The target was cytidylate kinase from the Terrabacteria group.

Target sequence: MNRIITISREFGSGGREIGRRLAEKMGIAYYDQEIITELMKRTDFAEEYVRHMEETAPIPLLPITTAHTFGSPTNYVVEQNLKFYMQESKVIRDFAEKSDCVIVGRCADYTLREMNPVRIFIYADMESKIARCRSKNSDVDALDDRELRQKIISVDKKRARYYKFYVEQVWGDKANYDLCINTSRFPEVKTIIPGLEQLVTGFGH

Starting minibinder sequence: SEEELYEKYAKKIEELIKKVKPVNEEQSRTFKNLKEAFEFLQELPFSEAKLIHVKVLAKRFKELLEEIEKER

Folding the sequences together gives this model.
Amino acid sequence: MNRIITISREFGSGGREIGRRLAEKMGIAYYDQEIITELMKRTDFAEEYVRHMEETAPIPLLPITTAHTFGSPTNYVVEQNLKFYMQESKVIRDFAEKSDCVIVGRCADYTLREMNPVRIFIYADMESKIARCRSKNSDVDALDDRELRQKIISVDKKRARYYKFYVEQVWGDKANYDLCINTSRFPEVKTIIPGLEQLVTGFGH
Amino acid sequence: SEEELYEKYAKKIEELIKKVKPVNEEQSRTFKNLKEAFEFLQELPFSEAKLIHVKVLAKRFKELLEEIEKER
């Protein structure tokens, strides 16, 4: 059975970098949302739809009774959301079946639950996330600190909604993970990697 | 209960699957895709998603059957 590591993370927490560096250190495959998105482009879904699904709860965003009051999504949208989740899950399983790997994002911890993954959740305080976004993510260069804070909150709310909708559990709840790491306590995320590798290799699989 | 409601729709889908006989390639592809979605849905934990999707799938299978019957 392959060694599988799943990383869920707050926006701006350094979780993607930790995943990439851990995979490099261990000499194993690395997959993140960008790689998954590129592979999903080879399906029936448009790139814009795939990117949209990464940031929103599939459907419904409101309780069924509230949806009747304010309108409901079409059957087409509901059907496409399920098809997208199904295809994403298949791609993630395929990665894990092919080799030892680190997979960052979405519901990989749940999708791969029967493969005994080491489940990691990466978080940080807000000020650390803002500072990290400024230094690492040119996509947010145009945002002031207030706008960036709202983006961080919005992204994490969407991740939590998506997870709750399909998994019926609380995203970021410590009970869903084997390791939770607060990156704010470290001067650089790369310093985490040697110890993290030791912890990960100690798990049964 | 909501679990009972799910099982009602799942049973309806199983009965509809027995009745659907596609008559062209497009219908065959749609039928295959709907069956794969239903099989995937059966593996999800019981959740709001599971109940919402099973209702939509039941409707989609019924619509496919009606489309096929119109073309006979």
């Amino acid at each position: 059975m392959n060694r599988i590591i799943t990383i869920s993370r707050e926006f701006g927490s350094g979780g993607r970098e930790i995943g990439r560096r851990l995979a490099e250190k261990m000499g194993i495959a690395y997959y993140d949302q960008e790689i998954i998105t590129e592979l999903m482009k080879r399906t029936d879904f448009a790139e814009e739809y795939v990117r949209h699904m990464e940031e929103t709860a599939p459907i419904p965003l409101l309780p069924i009774t509230t949806a009747h009051t304010f309108g409901s999504p079409t059957n087409y949208v509901v059907e496409q959301n399920l098809k997208f989740y199904m295809q994403e899950s298949k791609v993630i399983r395929d990665f894990a079946e092919k080799s030892d790997c680190v997979i960052v994002g979405r519901c990989a911890d749940y999708t791969l639950r029967e493969m005994n993954p080491v489940r990691i959740f990466i978080y940080a305080d807000m000020e650390s996330k803002i500072a990290r976004c400024r230094s690492k993510n040119s996509d947010v260069d145009a945002l002031d600190d207030r706008e960036l804070r709202q983006k961080i909150i919005s992204v994490d709310k969407k991740r939590a909604r998506y997870y709750k909708f399909y998994v019926e559990q609380v995203w970021g709840d410590k009970a869903n993970y084997d390791l939770c790491i607060n990156t704010s306590r470290f001067p650089e995320v790369k310093t985490i990697i040697p110890g993290l590798e030791q912890l990960v290799t100690g798990f049964g699989h | 209960s909501e679990e009972e409601l799910y099982e009602k729709y799942a049973k309806k889908i199983e009965e509809l699957i027995k009745k659907v006989k596609p008559v062209n390639e497009e219908q065959s592809r749609t039928f295959k895709n709907l069956k794969e979605a239903f099989e995937f849905l059966q593996e999800l934990p019981f959740s709001e998603a599971k109940l919402i999707h099973v209702k939509v799938l039941a409707k989609r299978f019924k619509e496919l059957l009606e489309e096929i019957e119109k073309e006979r």

All structures and outcomes here were computed rather than measured, with effects on binding predicted by evaluating modelled interfaces.

The first trial made Ala49Val in helix 3 of the starting binder, which served as the template, and the variant scored below it. Neither could be placed reliably on the target, so no contacts explained the difference.

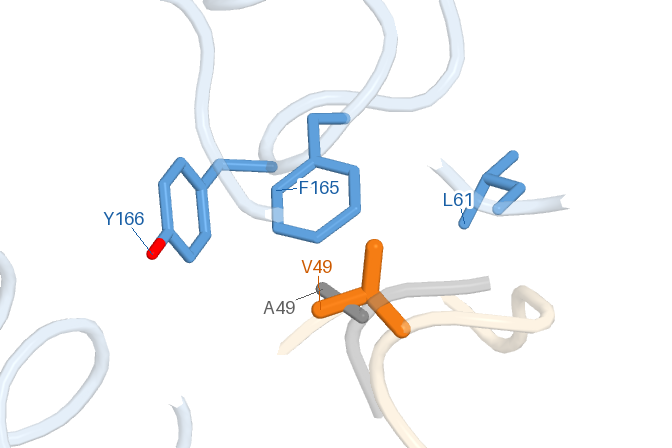
Ala49Val, with the old side chain in gray, the new one in orange, and target residues Leu61, Phe165 and Tyr166 in blue. These views use one predicted model apiece and draw its polar contacts as dashes; the discussion ignores those that don't recur across predictions.

Trial 2 combined Glu43Asn, Pro45Phe and Arg60His and was predicted to be harmful. It removed two charges and a rigid loop proline, but the binder's position remained too uncertain to say which change mattered.

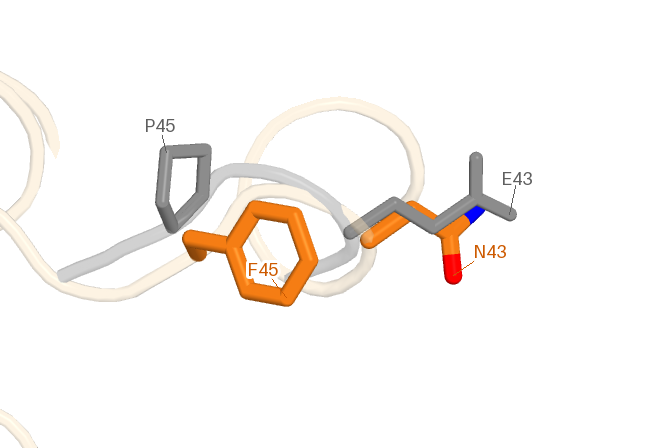
Pro45Phe and Glu43Asn, with the old binder overlaid on the new pose.

In trial 3, Phe40Gln and Leu41Tyr were computed to be unfavorable. Both made helix 2 more polar, and again no dependable interface emerged.

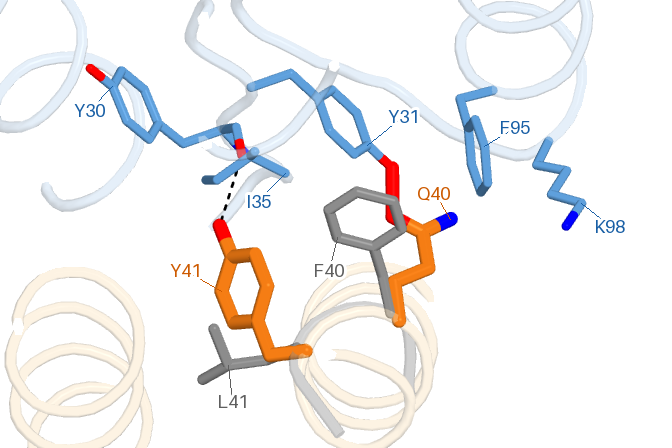
Phe40Gln and Leu41Tyr with target Tyr30, Tyr31, Ile35, Phe95 and Lys98, the old binder overlaid on the new pose.

Ala49Met and Arg60Tyr, in trial 4, scored below the template. These bulky, uncharged side chains on helix 3 left the binding mode unresolved.

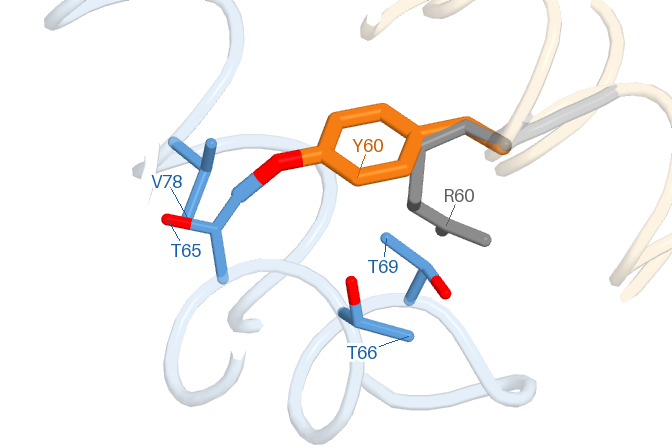
Arg60Tyr with target Thr65, Thr66, Thr69 and Val78, the old binder overlaid on the new pose.

Trial 5 introduced Ala37Gly, Phe46Ile, Ile52Gln and Leu57Met, together predicted to be harmful. Glycine can destabilize a helix and glutamine offers less hydrophobic surface than isoleucine, but there were no trustworthy contacts to support either explanation.

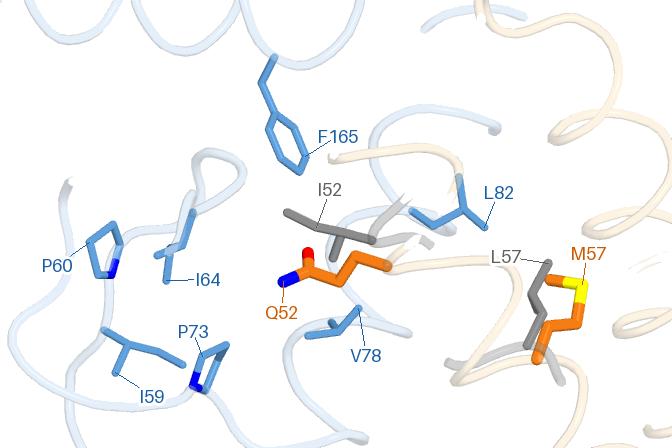
Ile52Gln and Leu57Met with target Ile59, Pro60, Ile64, Pro73, Val78, Leu82 and Phe165.

Leu41Glu, Glu48Ile and Ala49Tyr were computed to be unfavorable in trial 6. The binder still had no clear placement, and the starting sequence remained the template.

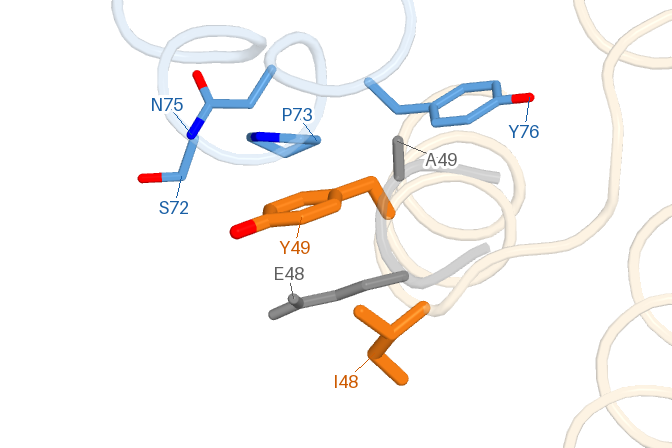
Ala49Tyr and Glu48Ile with target Ser72, Pro73, Asn75 and Tyr76, the old binder overlaid on the new pose.

Trial 7 made a single substitution, Ala37Met, and the modelled interface improved greatly. The binder now adopted a well-defined position, with Met37 on helix 2 lying against Glu79, Leu82, Lys83 and Met86 of a target helix. Leucine, methionine and the carbon stems of the two charged residues offered a greasy patch, which a long nonpolar side chain could probably fill where alanine's methyl group fell short. This variant became the template.

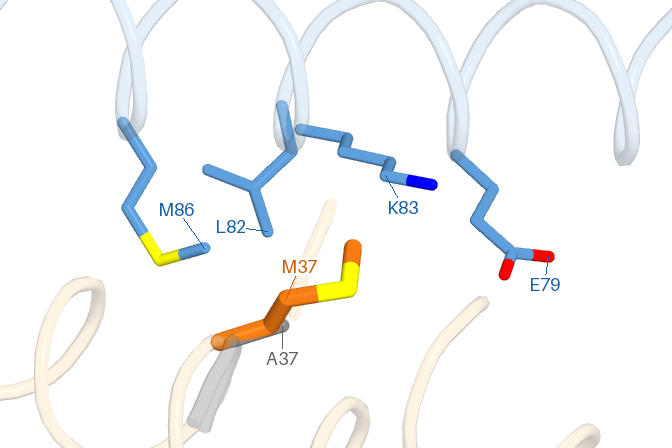
Ala37Met with target Glu79, Leu82, Lys83 and Met86.

With Met37Val, Pro45Asn and Val56Ile, trial 8 scored far below the new template. Previously, Met37 had filled its patch, Pro45 had rested on target Tyr110 and Val167, and Val56 had met target Val78. Now the binder had no reliable placement. Valine may have been too short for position 37, although the other substitutions could have contributed.

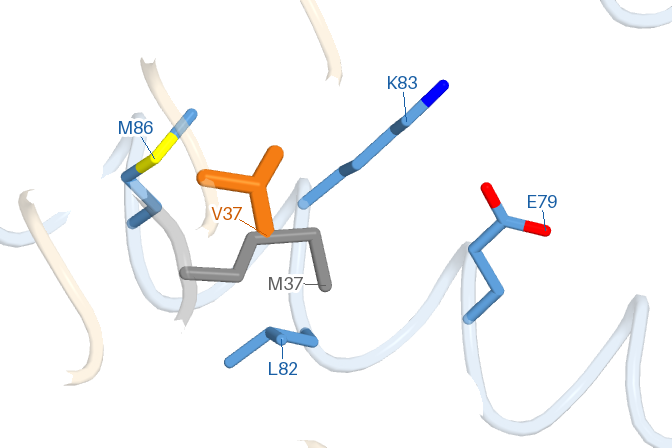
Met37Val with target Glu79, Leu82, Lys83 and Met86.

Trial 9 paired Ser47Asn with Leu57Tyr and was predicted to be very harmful. In the template, the loop residue Ser47 hydrogen-bonded to the backbone of target Phe165, and Leu57 touched target Leu82. The variant lacked a convincing binding mode, perhaps because the larger side chains crowded one or both sites.

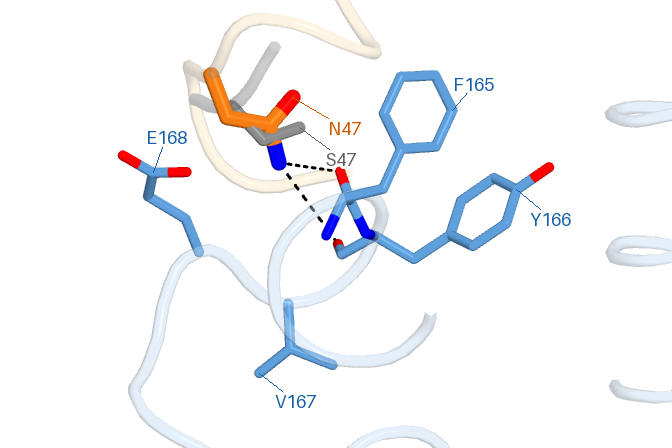
Ser47Asn with target Phe165, Tyr166, Val167 and Glu168.

Trial 10 made Phe40Asp, His53Asn, Lys59Arg and Arg60Gln, and the modelled interface deteriorated sharply. Phe40 had covered target Leu82, Tyr85, Met86 and Ser89, His53 had contacted target Val78, Asn81 and Leu82, and Arg60 had formed a salt bridge with target Glu79. The variant moved to another surface, where Asp40 paired with target Lys98, and Asn53 and Gln60 hydrogen-bonded to the target backbone at Tyr30 and Gly27, respectively. Those polar contacts apparently could not replace the lost packing and charge pairing.

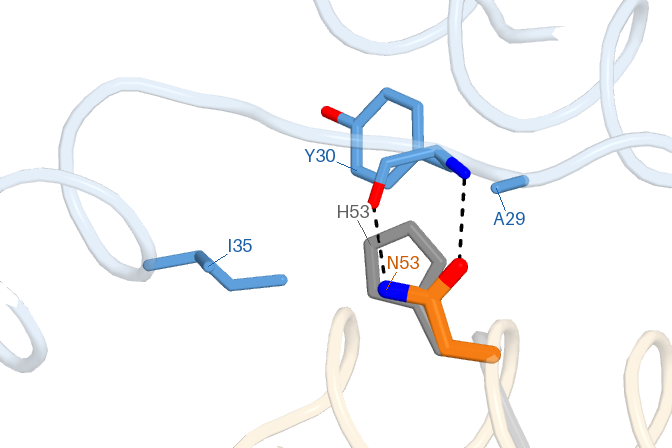
His53Asn with target Ala29, Tyr30 and Ile35, the old binder overlaid on the new pose.

His53Phe alone, in trial 11, was predicted to be harmless, scoring about level with the template. The new ring kept target Val78 and Leu82, gave up Asn81 and reached Phe165 and Tyr166. The aromatic gains may have merely offset the loss of a polar neighbor, and the substitution was not kept.

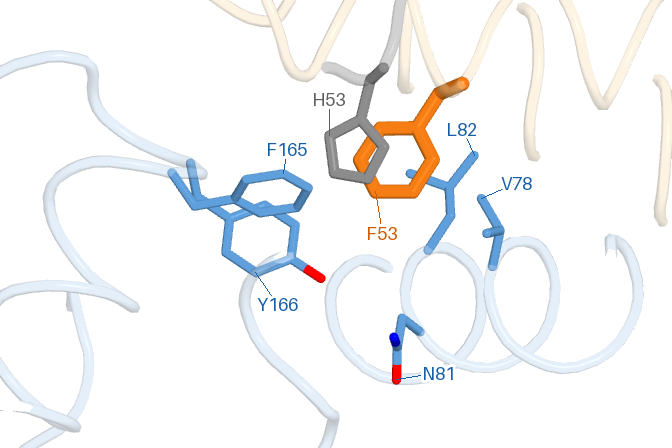
His53Phe with target Val78, Asn81, Leu82, Phe165 and Tyr166.

In trial 12, Met37Gln and His53Ile were computed to be strongly unfavorable. Both original residues had leaned on target Leu82 and its neighbors, and without them the binder's position became uncertain. Glutamine is about as long as methionine but ends in a polar amide, suggesting that reach alone was insufficient, though Ile53 could also have been responsible.

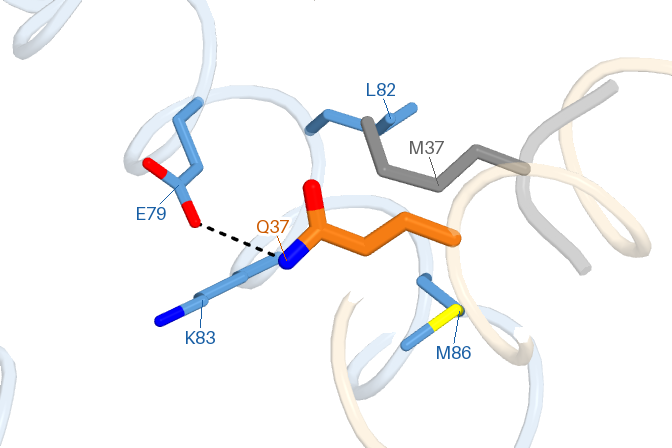
Met37Gln with target Glu79, Leu82, Lys83 and Met86.

Trial 13, with Phe46Lys, Lys59Asn and Arg60Lys, scored below the template. Binder positions 46 and 59 still only grazed target Glu168 and Asn75, respectively, and Lys60 preserved the salt bridge to target Glu79. Binder Leu44 even gained contact with target Tyr85, so the contacts did not explain the decline.

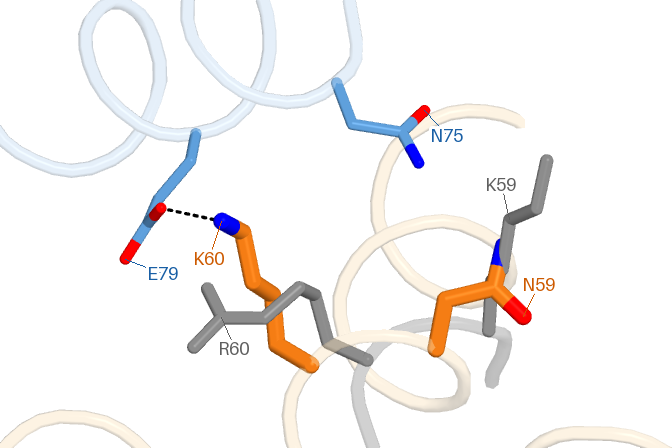
Arg60Lys and Lys59Asn with target Asn75 and Glu79.

Ser47Gly and Val56Ala were predicted to be helpful in trial 14. Gly47 gave up serine's hydrogen bond to target Phe165 and only brushed Glu168, while the smaller Ala56 still reached target Val78. Nearby, the backbone of binder Glu43 gained a hydrogen bond to target Tyr110, and binder Leu44 settled against target Tyr85 and Tyr166. A more flexible loop or a slimmer helix face may have allowed a closer fit. Both substitutions entered the template.

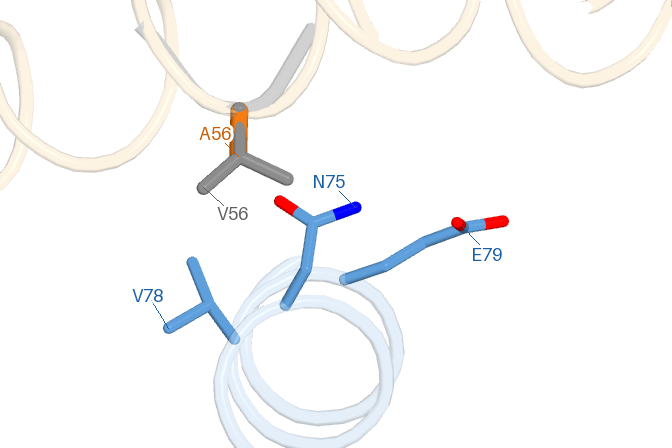
Val56Ala with target Asn75, Val78 and Glu79.

Trial 15 tested Glu67Trp, which was computed to be neutral. Neither side chain, near the end of helix 3, made a lasting contact with the target, and binder Ala56 lost touch with target Val78. The template stayed unchanged.

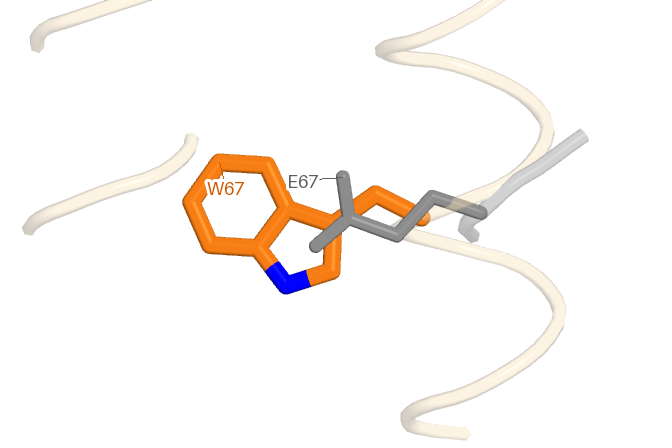
Glu67Trp on the binder, with no target residue close enough to draw.

Phe40Glu and Ala49Tyr, in trial 16, scored far below the template. Phe40 had covered the largely hydrophobic patch around target Tyr85, and Ala49 had fitted against target Phe165 and Tyr166, but the variant could not be positioned reliably. Burying a negative charge at position 40 was plausibly costly, as in trial 10, and tyrosine may have been too large for position 49.

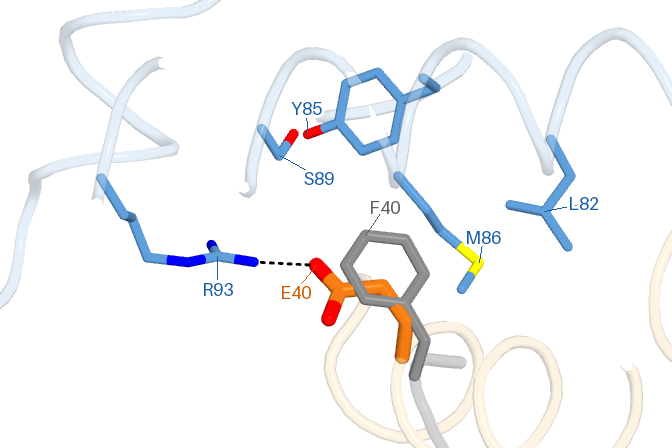
Phe40Glu with target Leu82, Tyr85, Met86, Ser89 and Arg93.

Trial 17 combined His53Phe, Lys70Arg and Arg72Gln and was computed to be favorable. Phe53 retained histidine's contacts with target Val78 and Leu82 and added Phe165 and Tyr166, while binder Leu44 and Ala49 lost theirs with Tyr166. Binder positions 70 and 72 had no persistent target contact before or after. Aromatic packing was a tempting explanation, but His53Phe alone had been neutral, so the gain may have depended on the updated template or the accompanying substitutions. All three were carried forward.

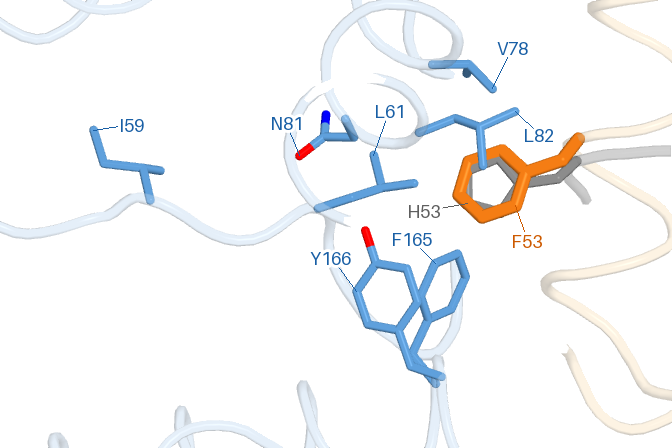
His53Phe with target Ile59, Leu61, Val78, Asn81, Leu82, Phe165 and Tyr166.

Trial 18 made Lys21Arg, Met37Leu, Lys59Gly and Glu67Trp, and the modelled interface improved. Leu37 occupied the same patch as methionine, Arg21 stayed out of the interface, and Gly59, like lysine, only skimmed target Asn75. Unlike in trial 15, Trp67 now lay against target Phe70. Binder Thr30 also reached Phe70, binder Arg60 hydrogen-bonded to its backbone, and binder Leu34 met target Glu79. Engaging the Phe70 loop probably helped, though no single substitution could be credited. All four were kept.

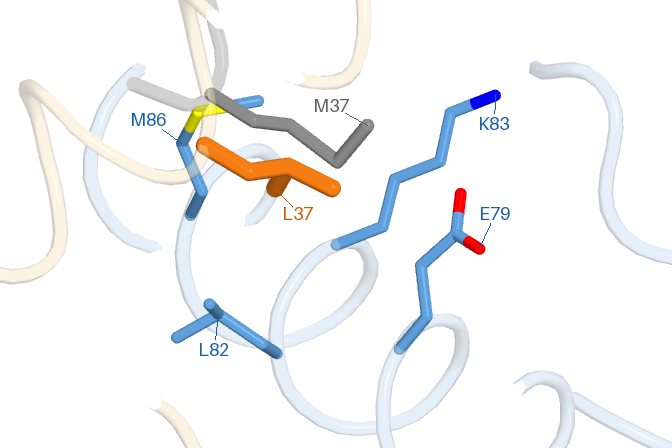
Met37Leu with target Glu79, Leu82, Lys83 and Met86.

That variant was the best overall, scoring far above the start with a confidently predicted interface. It carried Lys21Arg, Ala37Leu, Ser47Gly, His53Phe, Val56Ala, Lys59Gly, Glu67Trp, Lys70Arg and Arg72Gln.

Final sequence: SEEELYEKYAKKIEELIKKVRPVNEEQSRTFKNLKELFEFLQELPFGEAKLIFVKALAGRFKELLEWIEREQ

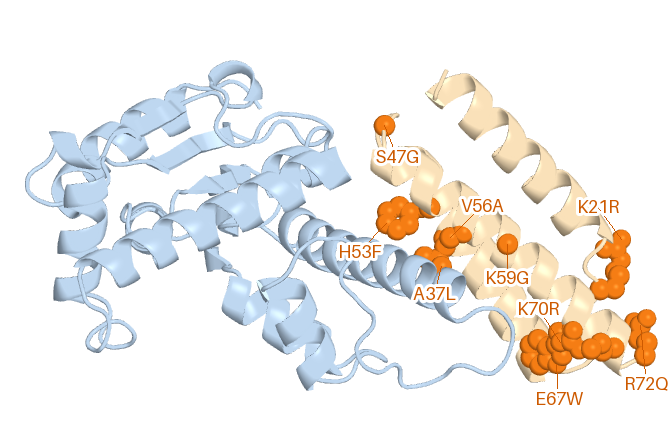
The final complex, with the target in pale blue, the binder in pale orange and side chains that differ from the start as orange spheres.

Above all, the predictions favored hydrophobic coverage of the target helix around Leu82 and Met86. That meant methionine or leucine at binder position 37, phenylalanine at 40 and leucines at 41 and 57. Alongside these, binder Pro45, Ala49, Ile52 and Phe53 covered the region around target Phe165 and Tyr166, and small residues at 47 and 56 were favored as a pair. Binder Thr30, Leu64 and Trp67 gathered around target Phe70, while salt bridges joined binder Glu36, Glu43 and Arg60 to target Lys90, Arg93 and Glu79, respectively.

The predictions disfavored short or polar side chains at binder position 37, acidic ones at 40, and bulky replacements at 49 or 57. Most of those warnings came from combined substitutions, so the firmest lesson was the predicted benefit of a sizeable nonpolar side chain at position 37.